Designing a minibinder for an anti-sigma factor antagonist

The target is an anti-sigma factor antagonist from Pseudomonadota.

Target sequence: MEITEDKIDGQVVISLSGRIDSTAAVEFEEKLIEIIDKGNNTMIIDFLRIQFISSAGLRVLLLAAKKVKPYGGKIVLCDMSKDVREVFDISGFSSIFDIQDNVTAAVAAIKKAN

Starting binder sequence: MNYFELLIEVSDDFEEFEDFLAFILTFARRELREGGKSKEEVMEEVKEFVREFLRERGIPVPQ

Modelled complex:
């Protein structure tokens, strides 16, 4: 799995590529914790190139959401395939995360909340 | 209160939390593919699994 970090319109954007299996979840967690520890409590996670997410990957997202909440932070997800989005829908996690169609919509959602 | 928000807040207290996540994902995927249930029916069953998980561990669950 590949992870890249960018800044788009002042927002941290994390782009993921590949599969978020149990092994990849370790690297994913380390990256998100690193970003949060630098003082970034709001970020966008782009799923454009993600085909699969495991329960371990979902747990990483939940951990990150829990870590940013005390600081008024927010994690916005975007660009989910139908199959990945269905995982969030049927597991009930769609009610927890702000899921947007694309990065542009995700940036707009963050600005609207501010 | 959202059941899933409560689940997240207490998740560190339980060793079996990741196993529970794996269970609900496996259950939900199977039921949609093979079980003849609608997405809405599966989502309601997942909610009941979360409620039961919390109740069994002594955590008050909103109705």
């Amino acid at each position: 799995m590949e992870i890249t970090e960018d800044k788009i319109d002042g927002q941290v954007v994390i782009s993921l590529s590949g599969r978020i299996d149990s092994t990849a979840a370790v690297e994913f967690e380390e990256k998100l914790i690193e970003i949060i520890d630098k003082g970034n409590n709001t970020m966008i996670i782009d799923f454009l190139r993600i085909q699969f997410i495991s329960s371990a990957g979902l747990r990483v997202l939940l951990l990150a959401a829990k870590k940013v909440k005390p600081y008024g932070g927010k994690i916005v997800l975007c660009d989910m395939s139908k199959d990945v989005r269905e995982v969030f829908d049927i597991s009930g996690f769609s009610s927890i995360f702000d899921i947007q169609d694309n990065v542009t919509a995700a940036v707009a959602a963050i600005k609207k909340a501010n | 209160m959202n059941y899933f928000e409560l689940l997240i807040e207490v998740s560190d207290d339980f060793e079996e939390f990741e196993d529970f996540l794996a269970f609900i994902l496996t259950f939900a995927r199977r039921e949609l593919r093979e079980g003849g249930k609608s997405k809405e029916e599966v989502m309601e069953e997942v909610k009941e699994f979360v409620r039961e998980f919390l109740r069994e561990r002594g955590i008050p669950v909103p109705q």

All structures and effects on binding here come from a prediction model, so they are presumably reasonable estimates, but none has been measured.

What does F17H+V46R do to the starting design? Predicted affinity decreases. The binder's Phe17 lies against the target's Arg59 and Leu62, and its Val46 against Ser91, but the mutant cannot be placed reliably. Either polar replacement may spoil a greasy contact, and the starting design stays.

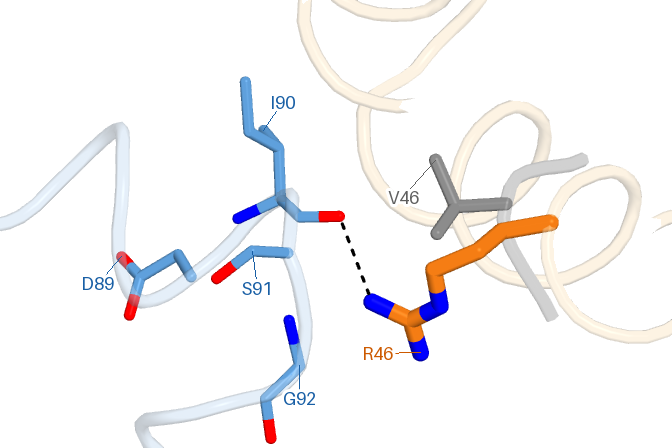
V46R near the target's Ile90 and Ser91, with the old side chain gray, the new one orange and target residues blue. Each close-up shows one of several predicted models, with close polar atoms joined by dashes; the discussion ignores those that don't recur across predictions.

How does E5K+F27Y+A28G compare? It is more likely to bind, by the model, and becomes the best design so far. Binder positions 5 and 27 hold no lasting contact. Gly28 only grazes the target's Ile90, which Ala28 rested on, while the binder's Val42 now reaches it. Other contacts disappear, leaving the gain unexplained.

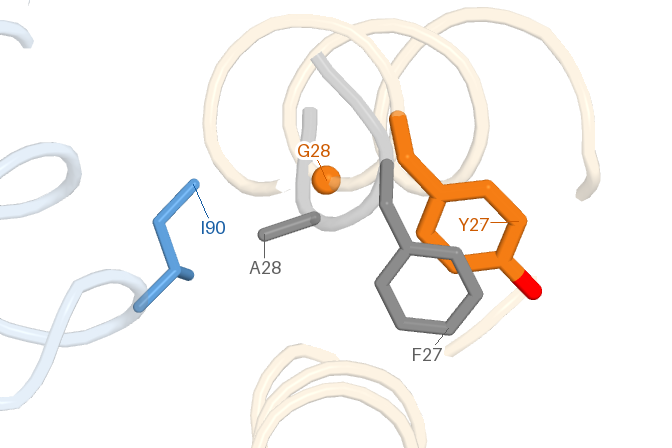
A28G and F27Y, with the target's Ile90.

What happens on adding F17E+L32N? Predicted affinity decreases sharply, and the mutant is dropped. The binder's Phe17 and Leu32 meet the target's Leu62 and Glu86, whereas their replacements leave no dependable pose. A carboxylate beside Leu62 is plausibly costly, though Asn32 may contribute.

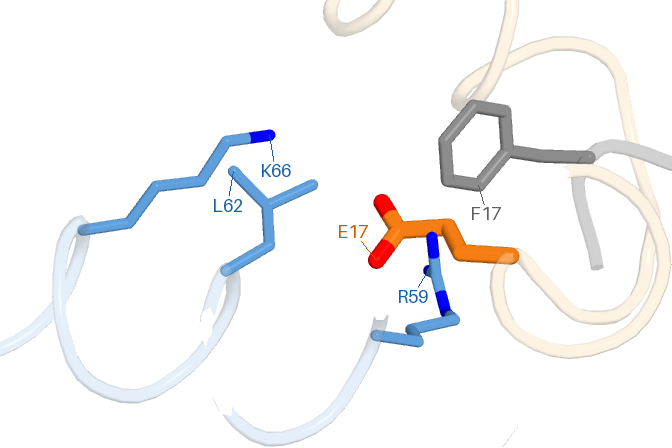
F17E overlaid on the earlier pose, with the target's Arg59, Leu62 and Lys66.

And with E18Q+A22L+L25F? The model finds binding less likely, so these are set aside. The binder's Gln18 hydrogen-bonds to the target's Arg59 but lacks glutamate's complementary charge, and position 22 still just brushes Ser55. Phe25, in helix 2, gains the target's Ser54 but loses Ile90, suggesting that the ring fits differently from leucine.

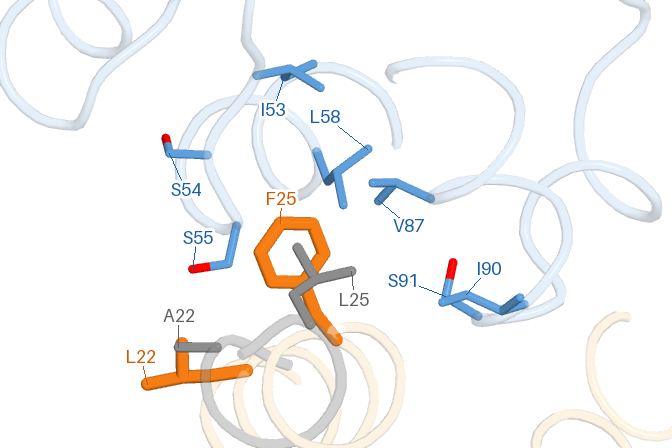
L25F and A22L, with the target's Ser54, Ser55, Leu58, Val87 and Ile90.

Where does I8L+R29F+E45L lead? Predicted affinity increases, and all three substitutions carry forward. The binder's Leu8 keeps isoleucine's contacts, and position 45 stays off the target. Arg29 touches the target's Phe52 and hydrogen-bonds to the Ile53 backbone; Phe29 instead covers Glu86, Val87 and Ile90. Burying that largely nonpolar patch is the likeliest benefit.

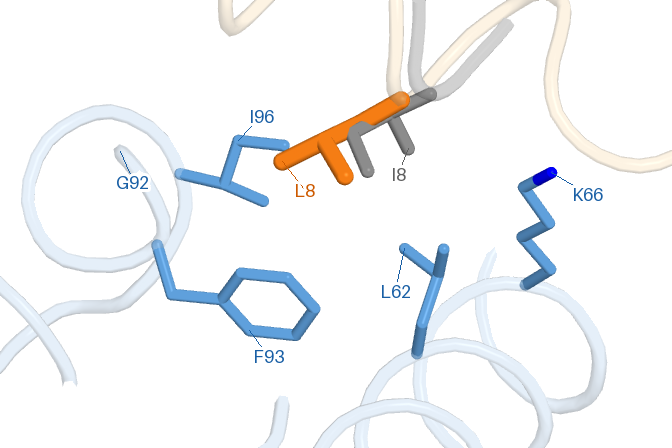
I8L, with the target's Leu62, Lys66, Phe93 and Ile96.

What comes of I24L+L25A+V42T? Binding becomes far less likely in the model, which finds no convincing pose, and the mutant is discarded. The binder's Leu25 spans the target's Ser55, Val87, Ile90 and Ser91, with Val42 also on Ile90 and Ile24 at the fringe. Shortening Leu25 and making position 42 polar could both weaken this cluster.

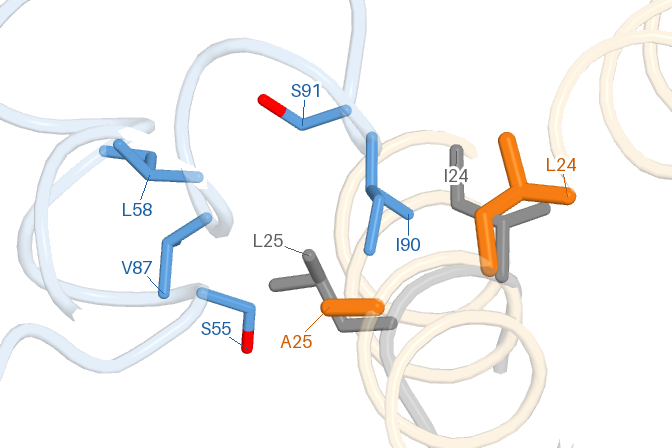
L25A and I24L overlaid on the earlier pose, with the target's Ser55, Val87, Ile90 and Ser91.

How does F14A+F17L fare? Predicted affinity increases, giving a new best design so far. The binder's Phe14 has no stable target contact, but Ala14 meets the target's Arg59. Leu17 touches both Arg59 and Leu62, where Phe17 had only Leu62. Smaller nonpolar side chains may let helix 2 settle against the arginine's hydrocarbon stem.

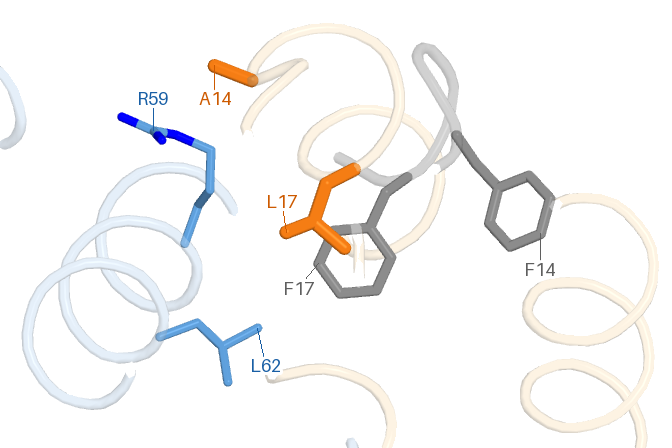
F17L and F14A, with the target's Arg59 and Leu62.

What about K5Y+L7G+L21S? A large decrease in predicted affinity rules it out. The pose shifts, and binder positions 5 and 7 leave the target's Ile96 and Leu62. Ser21 retains Leu21's contacts with the target's Ser55 and Arg59 but not Leu58 and Phe93, so lost hydrophobic burial is a reasonable explanation.

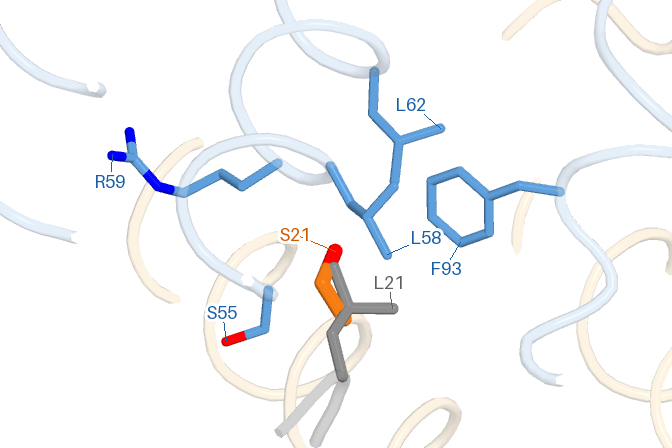
L21S, with the target's Ser55, Leu58, Arg59, Leu62 and Phe93.

What is the effect of L6K+S11A+M43Q+E56R? The mutant is more likely to bind, by the model, and all four substitutions are kept. In the binder's loop, Ser11 skims the target's Lys66, whereas Ala11 nestles against Leu62 and Leu63 and forms a backbone hydrogen bond with Arg59. Gln43 replaces methionine's packing on the target's Asp89 with a hydrogen bond to its backbone. Either change could help; binder positions 6 and 56 remain off the interface.

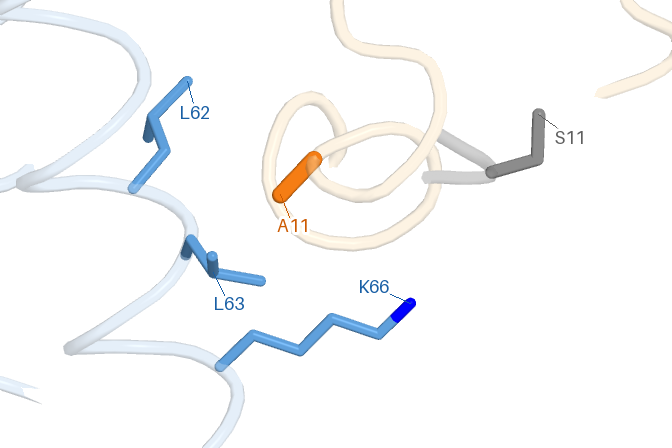
S11A, with the old binder overlaid on the new pose, near the target's Leu62, Leu63 and Lys66.

Where does L7E+D12Y+L21Q leave the design? Predicted affinity decreases steeply, with no trustworthy pose, and nothing is kept. The binder's Leu7 and Leu21 cover the target's Leu62, Leu58 and Phe93, which probably suit polar groups poorly. Tyr12 also cannot reproduce Asp12's salt bridge to the target's Lys66.

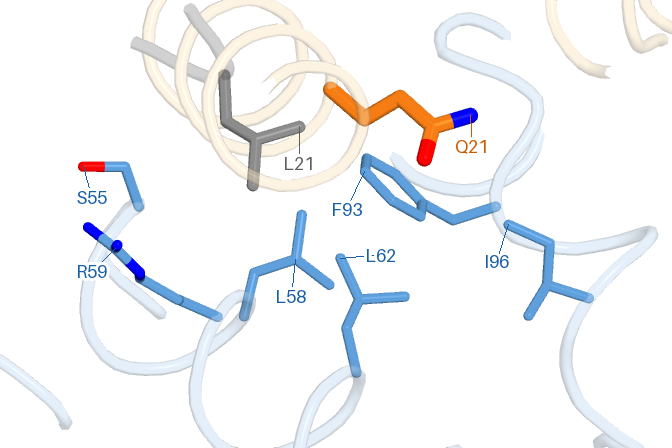
L21Q, with the target's Leu58, Arg59, Leu62 and Phe93.

How does the model judge K5H+L8F+V46Q? As less likely to bind, so the best design so far stands. The binder's His5 loosens lysine's contact with the target's Ile96, Phe8 trades Lys66 for Ile96, and Leu7 leaves Leu62. Gln46 gains a hydrogen bond to the target's Ile90 backbone, apparently too little to offset the rearranged helix 1.

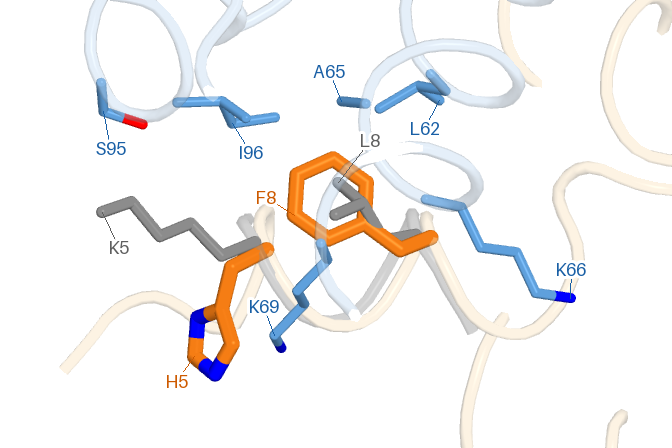
L8F and K5H, with the target's Leu62, Ala65, Lys66 and Ile96.

What follows from K5I+D12A+L21W+V42L? Predicted affinity decreases greatly, and the mutant, which has no reliable placement, is rejected. Tryptophan may overfill the space that the binder's Leu21 occupies by the target's Leu58 and Phe93. But the salt bridge to Lys66 is also removed, and the side chains facing Ile96 and Ile90 change, so the cause is uncertain.

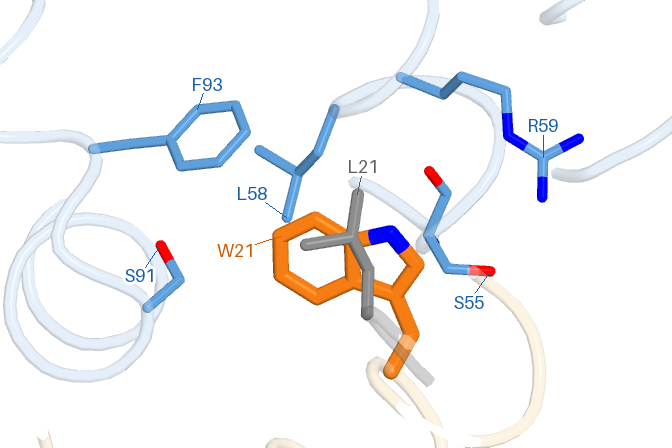
L21W, with the target's Ser55, Leu58, Arg59 and Phe93.

And N2E+L25F? It is much less likely to bind, by the model, and is dropped without a clear pose. The binder's Asn2 only brushes the target's Ser95, while Leu25 sits on Val87 and Ser91. Phe25 has accompanied a decrease before, so its bulk is the stronger suspect, though it is never tested alone.

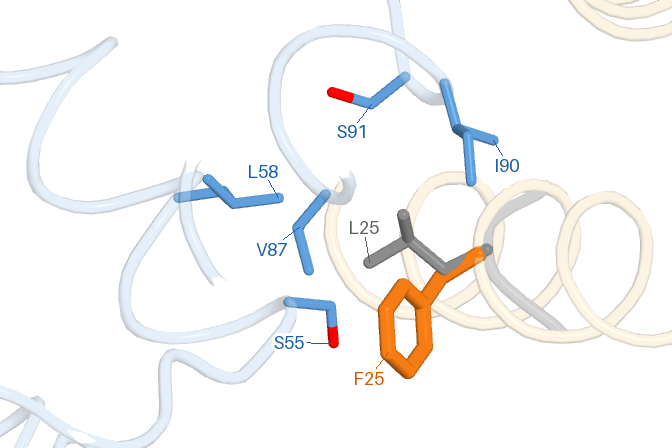
L25F, with the target's Ser55, Leu58, Val87, Ile90 and Ser91.

What does E18L+V42L bring? Predicted affinity decreases markedly, the pose becomes uncertain, and neither substitution stays. The binder's Glu18 lies on the target's Ala56 and forms a salt bridge with Arg59, which leucine cannot do. Leu42 may also crowd the target's Ile90, where valine fits.

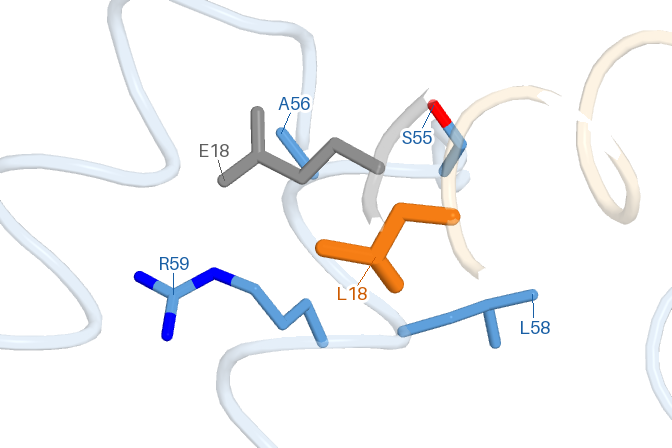
E18L overlaid on the earlier pose, with the target's Ser55, Ala56 and Arg59.

How about L17G+L25P+V46Y? Modelled binding is far less likely, and the mutant is abandoned with no credible pose. The binder loses the leucines facing the target's Arg59 and Val87, and gains a large ring where Val46 skims Ile90 and Ser91. Glycine and proline may also destabilize helix 2 itself.

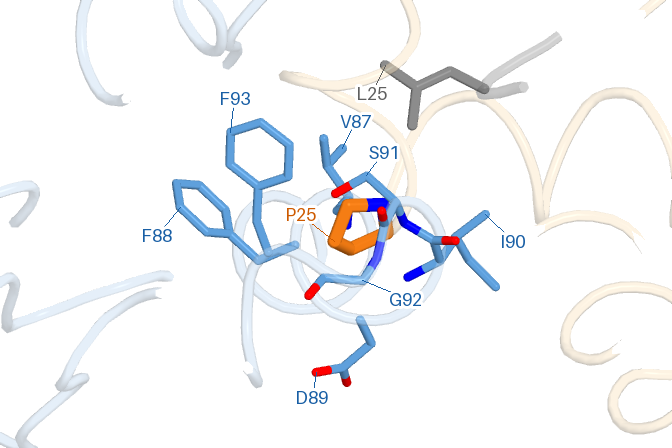
L25P overlaid on the earlier pose, with the target's Val87, Ile90 and Ser91.

What changes with A11Q+A22F+I24L? Predicted affinity decreases, so the design stays as it is. The binder's Gln11 loses alanine's contacts with the target's Arg59, Leu62 and Leu63, and the neighboring Asp12 loses its salt bridge to Lys66. Phe22 and Leu24 make only glancing contacts. The loop probably needs a small residue to sit close.

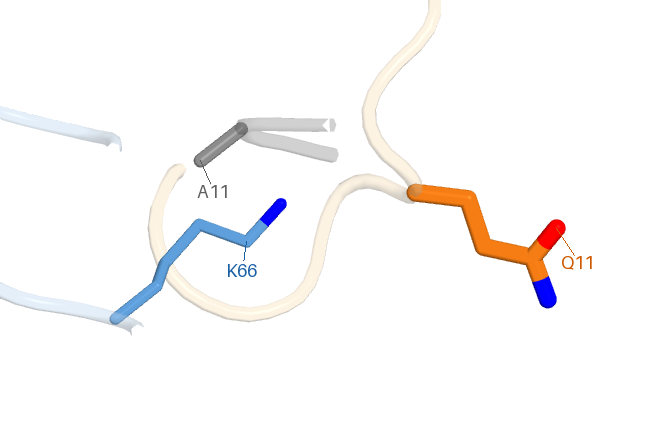
A11Q, with the old binder overlaid on the new pose, near the target's Lys66.

What is the result of E9G+I24Y+K39N? A large decrease in predicted affinity, with no dependable pose, and it is not retained. The binder's Glu9 grazes the target's Lys66, Ile24 rests on Ser91, and Lys39 forms a salt bridge with Asp89. A looser helix 1, crowding by tyrosine or the lost contact with Asp89 could each matter.

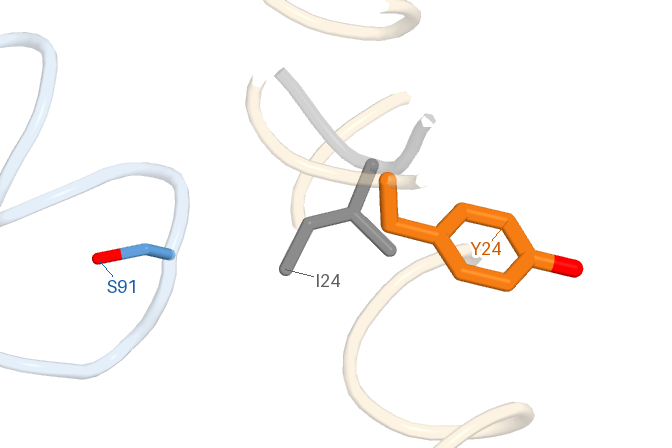
I24Y, with the target's Ser91.

How does A11F+L17F+F29M turn out? The model rates it far less likely to bind, and it is discarded. The binder's Met29 preserves phenylalanine's contacts, and Phe17 adds the target's Leu62 to Arg59. Phe11, however, swaps alanine's contacts for a backbone hydrogen bond to Lys66, and helix 1 loses contacts with Leu62, Ala65 and Ile96. The two rings may push this end of the binder out of place.

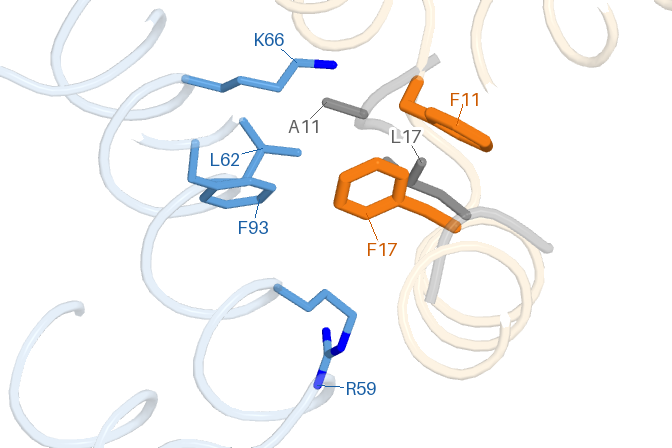
A11F and L17F, with the old binder overlaid on the new pose, near the target's Arg59, Leu62 and Lys66.

What does M1P+K39L+K47E do? Predicted affinity increases, and the substitutions are kept. Binder positions 1 and 47 stay clear of the target. Leu39 gives up lysine's salt bridge to the target's Asp89, yet still lies against it and adds Ile90. Nearby, the binder's Leu32 contacts the target's Glu86, and Arg33 forms a salt bridge with it. These gains plausibly outweigh the lost charge pair.

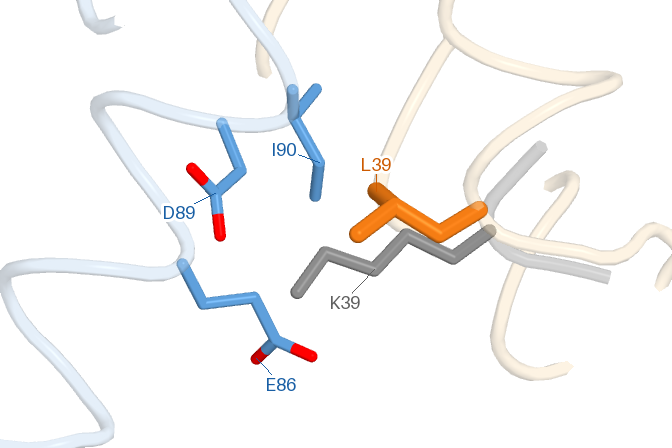
K39L, with the target's Glu86, Asp89 and Ile90.

That mutant is the best design overall, far more likely to bind than the start by the model, and its interface is predicted with confidence.

Final binder sequence: PNYFKKLLEVADDAEELEDFLAFILTYGFRELREGGKSLEEVQELVEEFVREFLRRRGIPVPQ

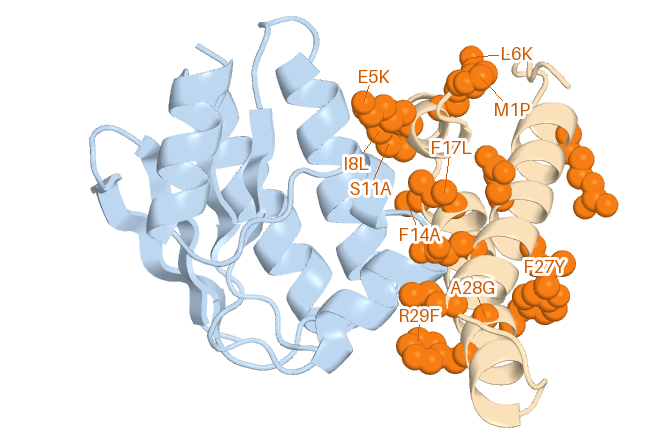
The final complex, with the target pale blue, the binder pale orange and side chains that differ from the start as orange spheres.

What, then, does this target want? Substitutions always come in groups here, so individual preferences are inferences. The predictions favor a hydrophobic center, with the binder's Leu21 on the target's Leu58 and Phe93 and Leu25 on Val87. On one side, the binder's Phe29, Leu32 and Leu39 surround the target's Ile90. On the other, its Phe4, Leu7 and Leu8 cover Ile96 and Leu62. Near the target's Arg59, the model prefers alanine at binder positions 11 and 14 and leucine at 17.

Around the rim, the predictions favor complementary polar groups: the binder's Asp12, Glu18 and Arg33 pair with the target's Lys66, Arg59 and Glu86, and Gln43 hydrogen-bonds to the Asp89 backbone. They argue against replacing Leu21 or Leu25 with smaller, polar or aromatic residues, enlarging position 11, putting polar residues at 17, altering Val42 or Val46, and removing the acids at 12 and 18.